A tyrosine sits between a glycine and a proline in a loop of the human adapter protein SH3BGRL, near a helix rich in charged side chains. That patch is our target, and our binder is an antibody Fv. Every structure and outcome here is computed, and none rests on a binding measurement.

The target sequence is: VIRVYIASSSGSTAIKKKQQDVLGFLEANKIGFEEKDIAANEENRKWMRENVPENSRPATGYPLPPQIFNESQYRGDYDAFFEARENNAVYAFLGLTAPPGSKEAEVQAKQQA

The starting antibody is: VH: EVQLVESGAEVKKPGSSVKVSCKASGGTFSSYAISWVRQAPGQGPEWMGGIIPILGIAKYAPKFQGRVTITADDFAGTVYMELSSLRSEDTAMYYCARDEYWGSGMDVWGKGTTVTVSS VL: QSVLTQPPSVSAAPGQKVTISCSGSSSNIGDNYVSWYQQLPGTAPKLLIYDNNKRPSGIPDRFSGSKSGTSATLGITGLQTGDEANYYCGTWDSSLSAGVVFGGGTKLTVL

Modelled complex:
Amino acid sequence: VIRVYIASSSGSTAIKKKQQDVLGFLEANKIGFEEKDIAANEENRKWMRENVPENSRPATGYPLPPQIFNESQYRGDYDAFFEARENNAVYAFLGLTAPPGSKEAEVQAKQQA
Amino acid sequence: EVQLVESGAEVKKPGSSVKVSCKASGGTFSSYAISWVRQAPGQGPEWMGGIIPILGIAKYAPKFQGRVTITADDFAGTVYMELSSLRSEDTAMYYCARDEYWGSGMDVWGKGTTVTVSS
Amino acid sequence: QSVLTQPPSVSAAPGQKVTISCSGSSSNIGDNYVSWYQQLPGTAPKLLIYDNNKRPSGIPDRFSGSKSGTSATLGITGLQTGDEANYYCGTWDSSLSAGVVFGGGTKLTVL
């Protein structure tokens, strides 16, 4: 299952928009996911910090939501998601198989040819 | 380069409240937590709680739960700590400190501000 | 008293080495990163060690940190008179009384 770490209490307009963009995309494409709210549950916050790879952390400070996992496997932050969407590679980014007939499935089929 | 500046010293009567501010100079809080730590004369530091301003997450030490409120004005770059129902044992130096993760390293400390509670 | 136990004092001569211990439990030192602070008289604490054994920029390598099980150790070599201060360990405690906890402090005297 896709797990998206978010902060429901964030005062940052930028973070709110990024979270909405990720969650909205998953909803619109009927991709199953769980929200993990780091504001509501300290264990979610601790887990996110510990499981974001060191090379994906900011130089200083705390890794910021949204952070995207498939089960426990780190997939990326908003910038990685955005890049994957621009390249028709969101399902691959999420570690999922693209739906048959989608633009992304065509791209995947060409790469295997 | 980031400095934390607490508001000025306060003298308060028992039963009243105090609100201390902490302002970042030369930058913002970024993704850091801001903790409030107090130190009574002759004693070690004691964590009261903290906030991650960009996330709106506040956490309080159990000893202070119900008496302390920590808030942030992210646009003003300021964090506030309000301690209510003051007692004489609340007389202490109060610090704000920047922390990457709760307790892993508070790398920037304010100079501290004194709150004195006396009749 | 303090959740984290430190010796109340240590002393050594200039140029020598000293270690300061910090004892806790699995819910604090065992599971969480440890930090160390120096506090000179009349000043705010200053971070010496973070994430168990890392030094911030500007902290000389004669300060070192380590952690084993539920105990942490600060090492100071090449002691100088300017090292005379109180030293505190700190970490997160994830028990029912969750929060940041500090040791009671160790006064280092350089004789």

Numbering runs sequentially along each chain. Antibody residues are labelled heavy or light, and each mutant is compared with the working design, the best we have so far.

## Heavy I54Y/W102Y

We begin with tyrosines in place of an isoleucine in CDR-H2 and a tryptophan in CDR-H3. The starting antibody has no reliable placement on the target, so we cannot say what either touches.

The modelled interaction gets weaker. The mutant cannot be placed reliably either, which leaves the result unexplained.

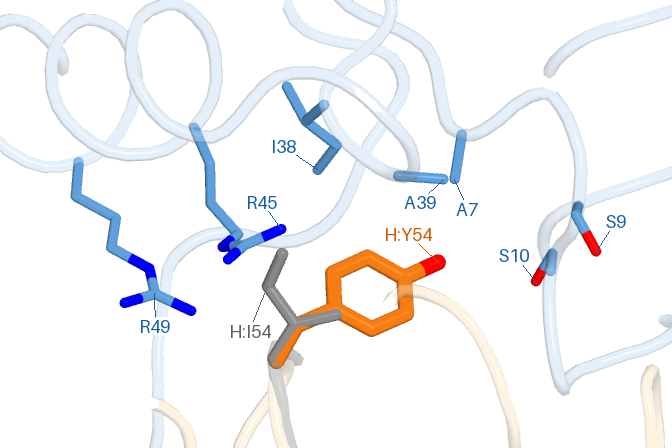
Heavy I54Y near target S9, I38 and R45, with the old binder overlaid on the new pose, the old side chain gray, the new one orange and target residues blue. Dashes in these pictures mark polar contacts in a single prediction; the discussion ignores those that don't recur across predictions.

## Heavy S31Y, light D31N

Next, a small CDR-H1 serine becomes aromatic, while an aspartate in CDR-L1 becomes a neutral amide. Neither old residue has a known partner.

This pair is predicted to impair binding. With the pose still uncertain, we cannot blame either substitution.

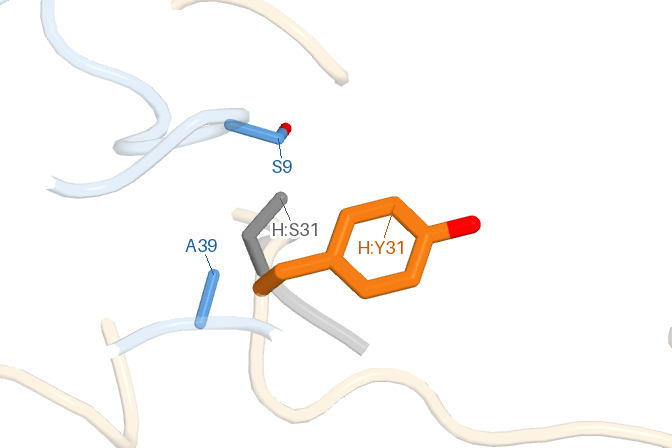
Heavy S31Y near target S9 and A39, with the old binder overlaid on the new pose.

## Heavy L55Y/Y101Q

Now CDR-H2 gains an aromatic ring and CDR-H3 gives one up, again at positions whose contacts are unknown.

Predicted affinity falls. No dependable structure tells us why, and the starting antibody remains our working design.

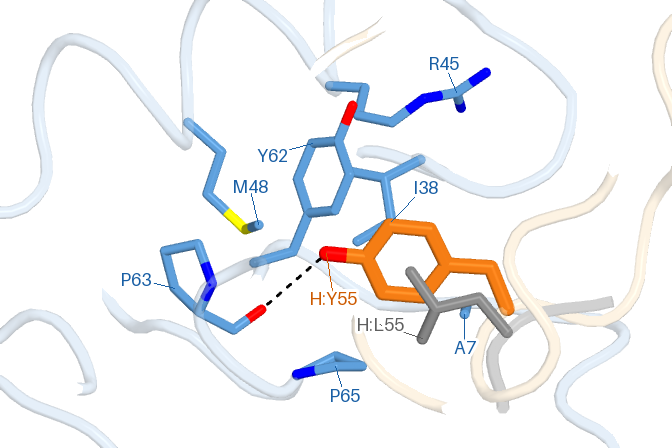
Heavy L55Y among target residues including I38, Y62 and P65.

## Heavy G50E, light D31N

Take the same light substitution as before, and pair it with a glutamate replacing a CDR-H2 glycine. We still have no contacts to guide a guess.

The modelled interaction gets stronger, and a credible pose appears. Heavy E50 grazes target R45, and the backbone of light N31 hydrogen-bonds to target K46. An acid near an arginine is plausible chemistry, but the contact is marginal and the credit belongs to the pair. We carry both forward.

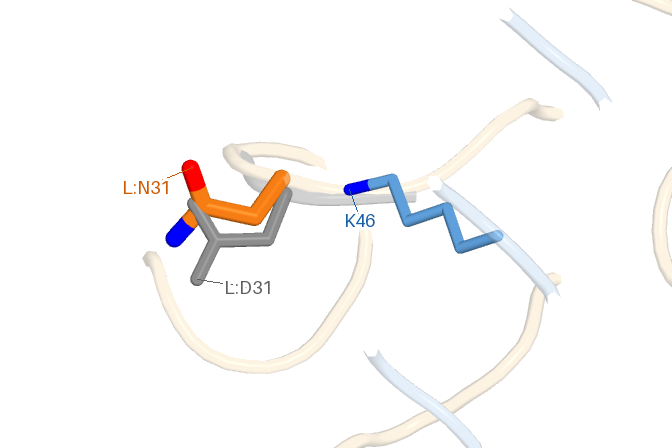
Light D31N beside target K46, with the old binder overlaid on the new pose.

## Light S97R

Here a CDR-L3 serine with no lasting target contact becomes a long, positive arginine.

The substitution is predicted to be harmless, with no real gain, so we leave it behind. The arginine finds no steady partner either. Elsewhere, heavy E50 gains a salt bridge to target R45 while light D51 loses one to target R49, and such exchanges may cancel.

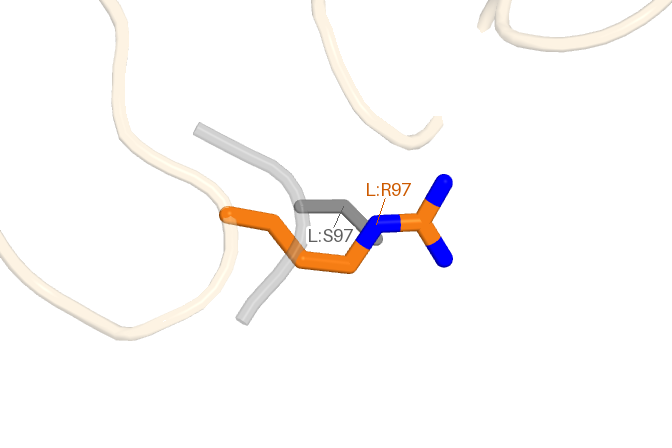
Light S97R, with no target residue near enough to draw.

## Heavy E50G/W102Y

Suppose we remove the glutamate that brushes target R45 and also shrink heavy W102, which lies against target R45, Y62 and L64.

Predicted affinity falls sharply, and the pose becomes unreliable. Tyrosine may be too small to cover what tryptophan does, but the missing glutamate could matter too. We keep neither substitution.

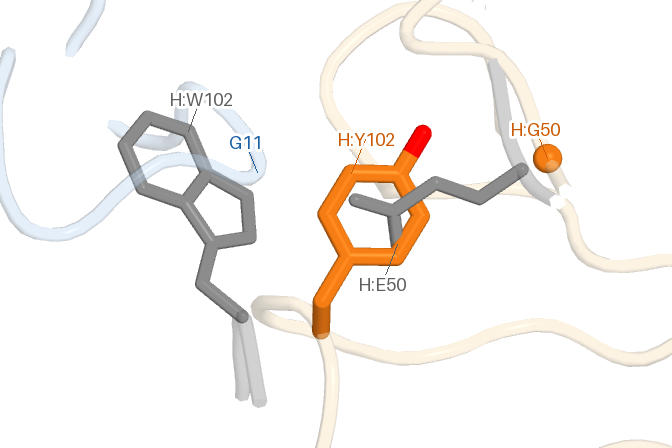
Heavy E50G/W102Y with target G11, the old binder overlaid on the new pose.

## Heavy E50G, light S97N/G99Y

We again remove the glutamate near target R45, this time enlarging two CDR-L3 residues that make no steady contact.

The combination is computed to be unfavorable. None of the new residues engages the target. Heavy S31 and Y32 gain contacts on the target's tyrosine loop, but heavy L55 leaves target I38 and heavy W102 leaves target Y62. That lost packing may outweigh the gains, and the working design stands.

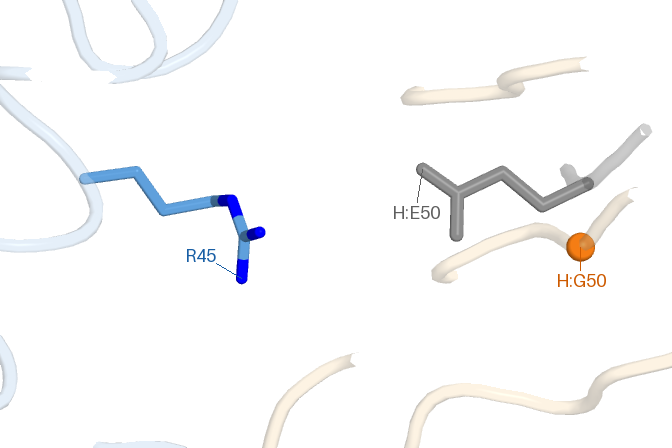
Heavy E50G beside target R45.

## Heavy S31R/E50W

What about bulkier side chains? Heavy S31, just reaching target L64, becomes arginine, and heavy E50, at the edge of target R45, becomes tryptophan.

This is predicted to improve binding slightly, and both substitutions join the working design. Heavy R31 skims target T60 and G61, while heavy W50 only brushes target R45. The benefit may be indirect, since heavy E100 now hydrogen-bonds to target T60 and rests against target G61. Heavy position 50 apparently does not require a negative charge.

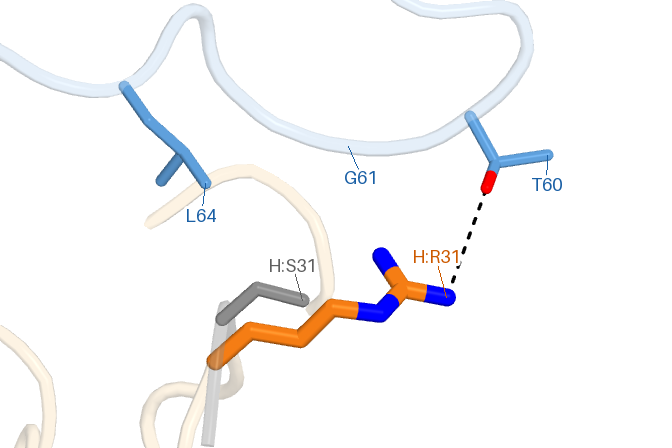
Heavy S31R near target T60, G61 and L64.

## Heavy R31S/A33D/W50G

Now we restore the original serine and glycine, giving up faint contacts with target T60, G61 and R45. Heavy A33, which has no steady partner, becomes aspartate.

The modelled interaction probably gets weaker, so we do not adopt this mutant. Heavy D33 forms a salt bridge with target R45, and heavy S31 pairs backbone to backbone with target Y62. But the pose shifts, and heavy E100 loses its hydrogen bonds to target T60 and G61. A new salt bridge may not repay the rearrangement around it.

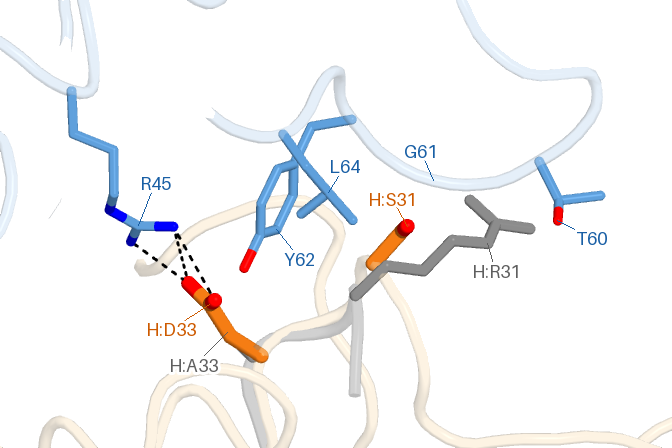
Heavy R31S/A33D near target R45, G61 and Y62, with the old binder overlaid on the new pose.

## Heavy R31S/W50G/L55Y

The same two reversions now accompany a tyrosine at heavy L55. That leucine sits against target I38, and its backbone hydrogen-bonds to target S9.

The set is predicted to be very harmful, and no trustworthy pose survives. The ring might crowd the leucine's niche, though the reversions could also be responsible. We discard all three.

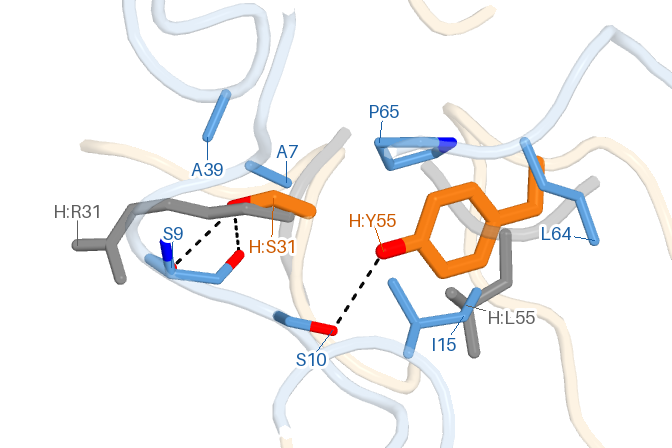
Heavy R31S/L55Y near target S9, S10 and L64, with the old binder overlaid on the new pose.

## Heavy S30N/R31T/W50G

This time heavy S30, without a steady contact, becomes asparagine, and heavy R31, skimming target T60 and G61, becomes threonine. Glycine again replaces the tryptophan near target R45.

Predicted affinity falls steeply, leaving no reliable contacts to interpret. Notice, though, that every return to glycine at heavy position 50 has gone with a predicted loss, or a probable one. A side chain there may support the neighboring loops, although we have not seen it changed alone.

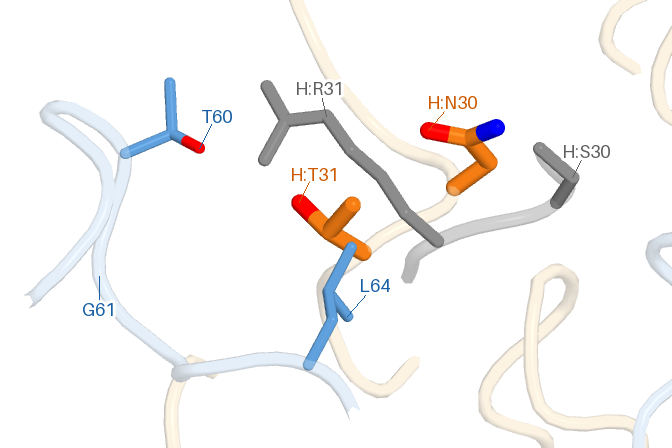
Heavy S30N/R31T near target T60, G61 and L64.

## Heavy R31S/W50Y

From the same working design, we put a smaller aromatic beside target R45 and swap the arginine near target T60 and G61 for serine.

The pair is computed to be slightly unfavorable, and we set it aside. Heavy Y50 hydrogen-bonds to target R45, and heavy Y32 replaces heavy E100 in bonding to target T60. However, heavy Y101 and W102 lose packing against target G61 and Y62 respectively, which may tip the balance.

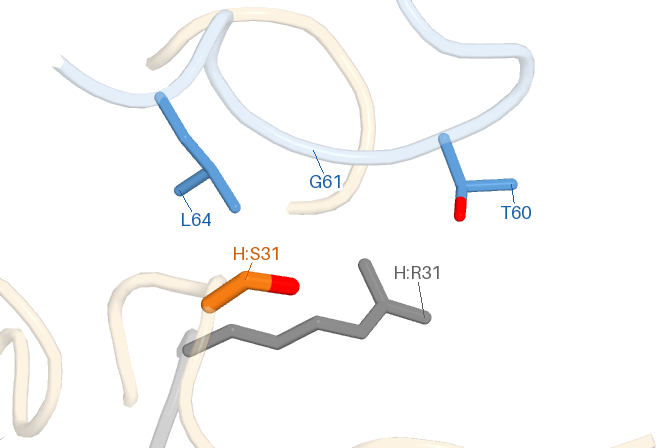
Heavy R31S near target T60, G61 and L64.

## Heavy R31N/K59N/G103D, light N31K

Here four loops change together. Heavy R31 skims target T60 and G61, heavy K59 and G103 have no steady partners, and light N31 bonds through its backbone to target K46.

Predicted affinity rises, and this becomes our working design. Heavy N31 lies against target G61 and hydrogen-bonds to the backbone of target T60 and Y62. Heavy D103 forms a salt bridge with target R49. Heavy N59 merely grazes target R45, and light K31 keeps the backbone bond. A short amide suits exposed backbone, and an acid suits arginine, so those are the likeliest contributors, though neither is isolated.

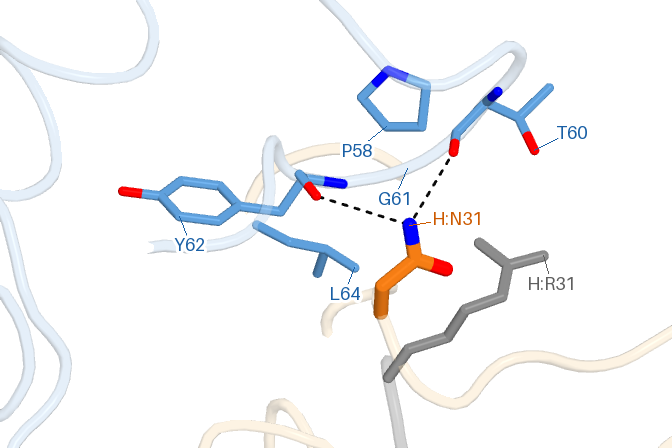
Heavy R31N beside target P58, T60, G61, Y62 and L64.

## Heavy D103E, light K31N

We now lengthen the acid paired with target R49 by one carbon. Light K31, whose backbone bonds to target K46, returns to asparagine.

These substitutions are predicted to impair binding, and we keep neither. The light backbone bond persists, but heavy E103 switches its salt bridge to target R45, and heavy Y101 loses contacts with target R49 and R57. Aspartate's shorter reach probably fits this spot better.

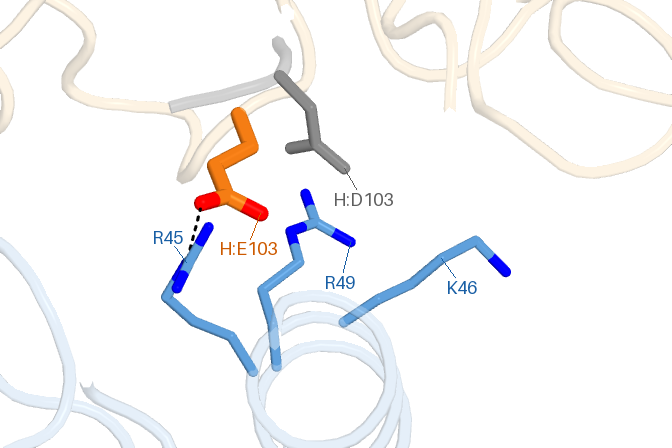
Heavy D103E near target R45, K46 and R49.

## Heavy I52F/N59D, light K31N

Consider that light substitution beside target K46 in different company. Heavy I52, with no steady contact, becomes phenylalanine, and heavy N59, grazing target R45, becomes aspartate.

Predicted affinity is essentially unchanged, so the working design stays. Heavy F52 meets target Y62, heavy D59 finds no lasting partner, and light N31 retains its backbone bond. Meanwhile, heavy W50 loses packing against target R45 and heavy L55 loses contacts with target A7 and S10, perhaps offsetting the new ring contact. The result also hints that heavy D103E caused the previous loss.

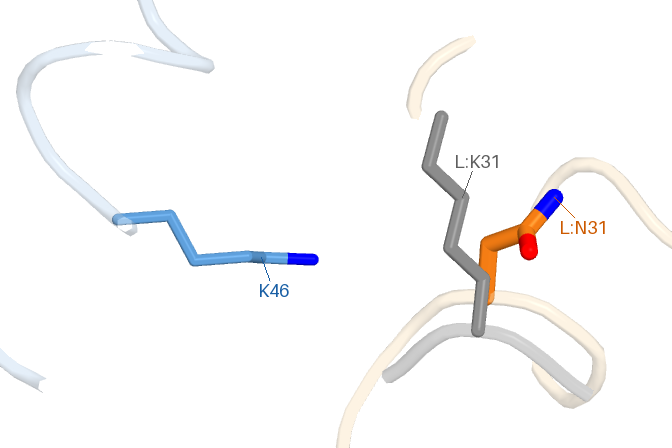
Light K31N beside target K46.

## What the predictions favor

The best design overall carries heavy S31N/G50W/K59N/G103D and light D31K. Its modelled interaction is far stronger than that of the starting antibody, with moderate confidence in the interface.

Its sequence is: VH: EVQLVESGAEVKKPGSSVKVSCKASGGTFSNYAISWVRQAPGQGPEWMGWIIPILGIANYAPKFQGRVTITADDFAGTVYMELSSLRSEDTAMYYCARDEYWDSGMDVWGKGTTVTVSS VL: QSVLTQPPSVSAAPGQKVTISCSGSSSNIGKNYVSWYQQLPGTAPKLLIYDNNKRPSGIPDRFSGSKSGTSATLGITGLQTGDEANYYCGTWDSSLSAGVVFGGGTKLTVL

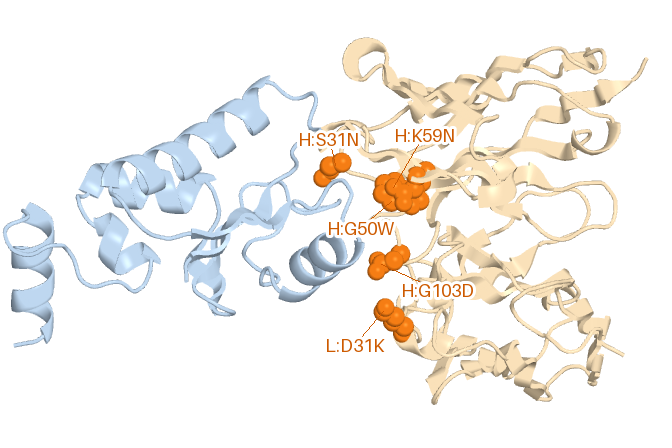
The whole final complex, with the target pale blue, the binder pale orange and side chains that differ from the start shown as orange spheres.

So we return to our tyrosine, target Y62. The predictions favor surrounding it with large side chains, heavy L55, Y101 and W102, while heavy N31, Y32 and E100 hydrogen-bond to its loop. Nearby, hydrophobic heavy I54, L55 and I57 cover target I15, A7 and A39, and the CDR-H2 backbone bonds to target S9 and S10.

On the charged helix, they favor short acids, heavy D103 and light D51, around target R49, and a substantial side chain such as heavy W50 beside target R45. Hydrogen bonds complete the interface: light K31 and N32 to target K46, light Y33 to target E50, and light W92 and S94 to target E42.

They argue against glycine at heavy position 50, glutamate at heavy 103, and tyrosine at heavy 55 or 102. Each warning comes from mutants with several substitutions, so treat it as an inference.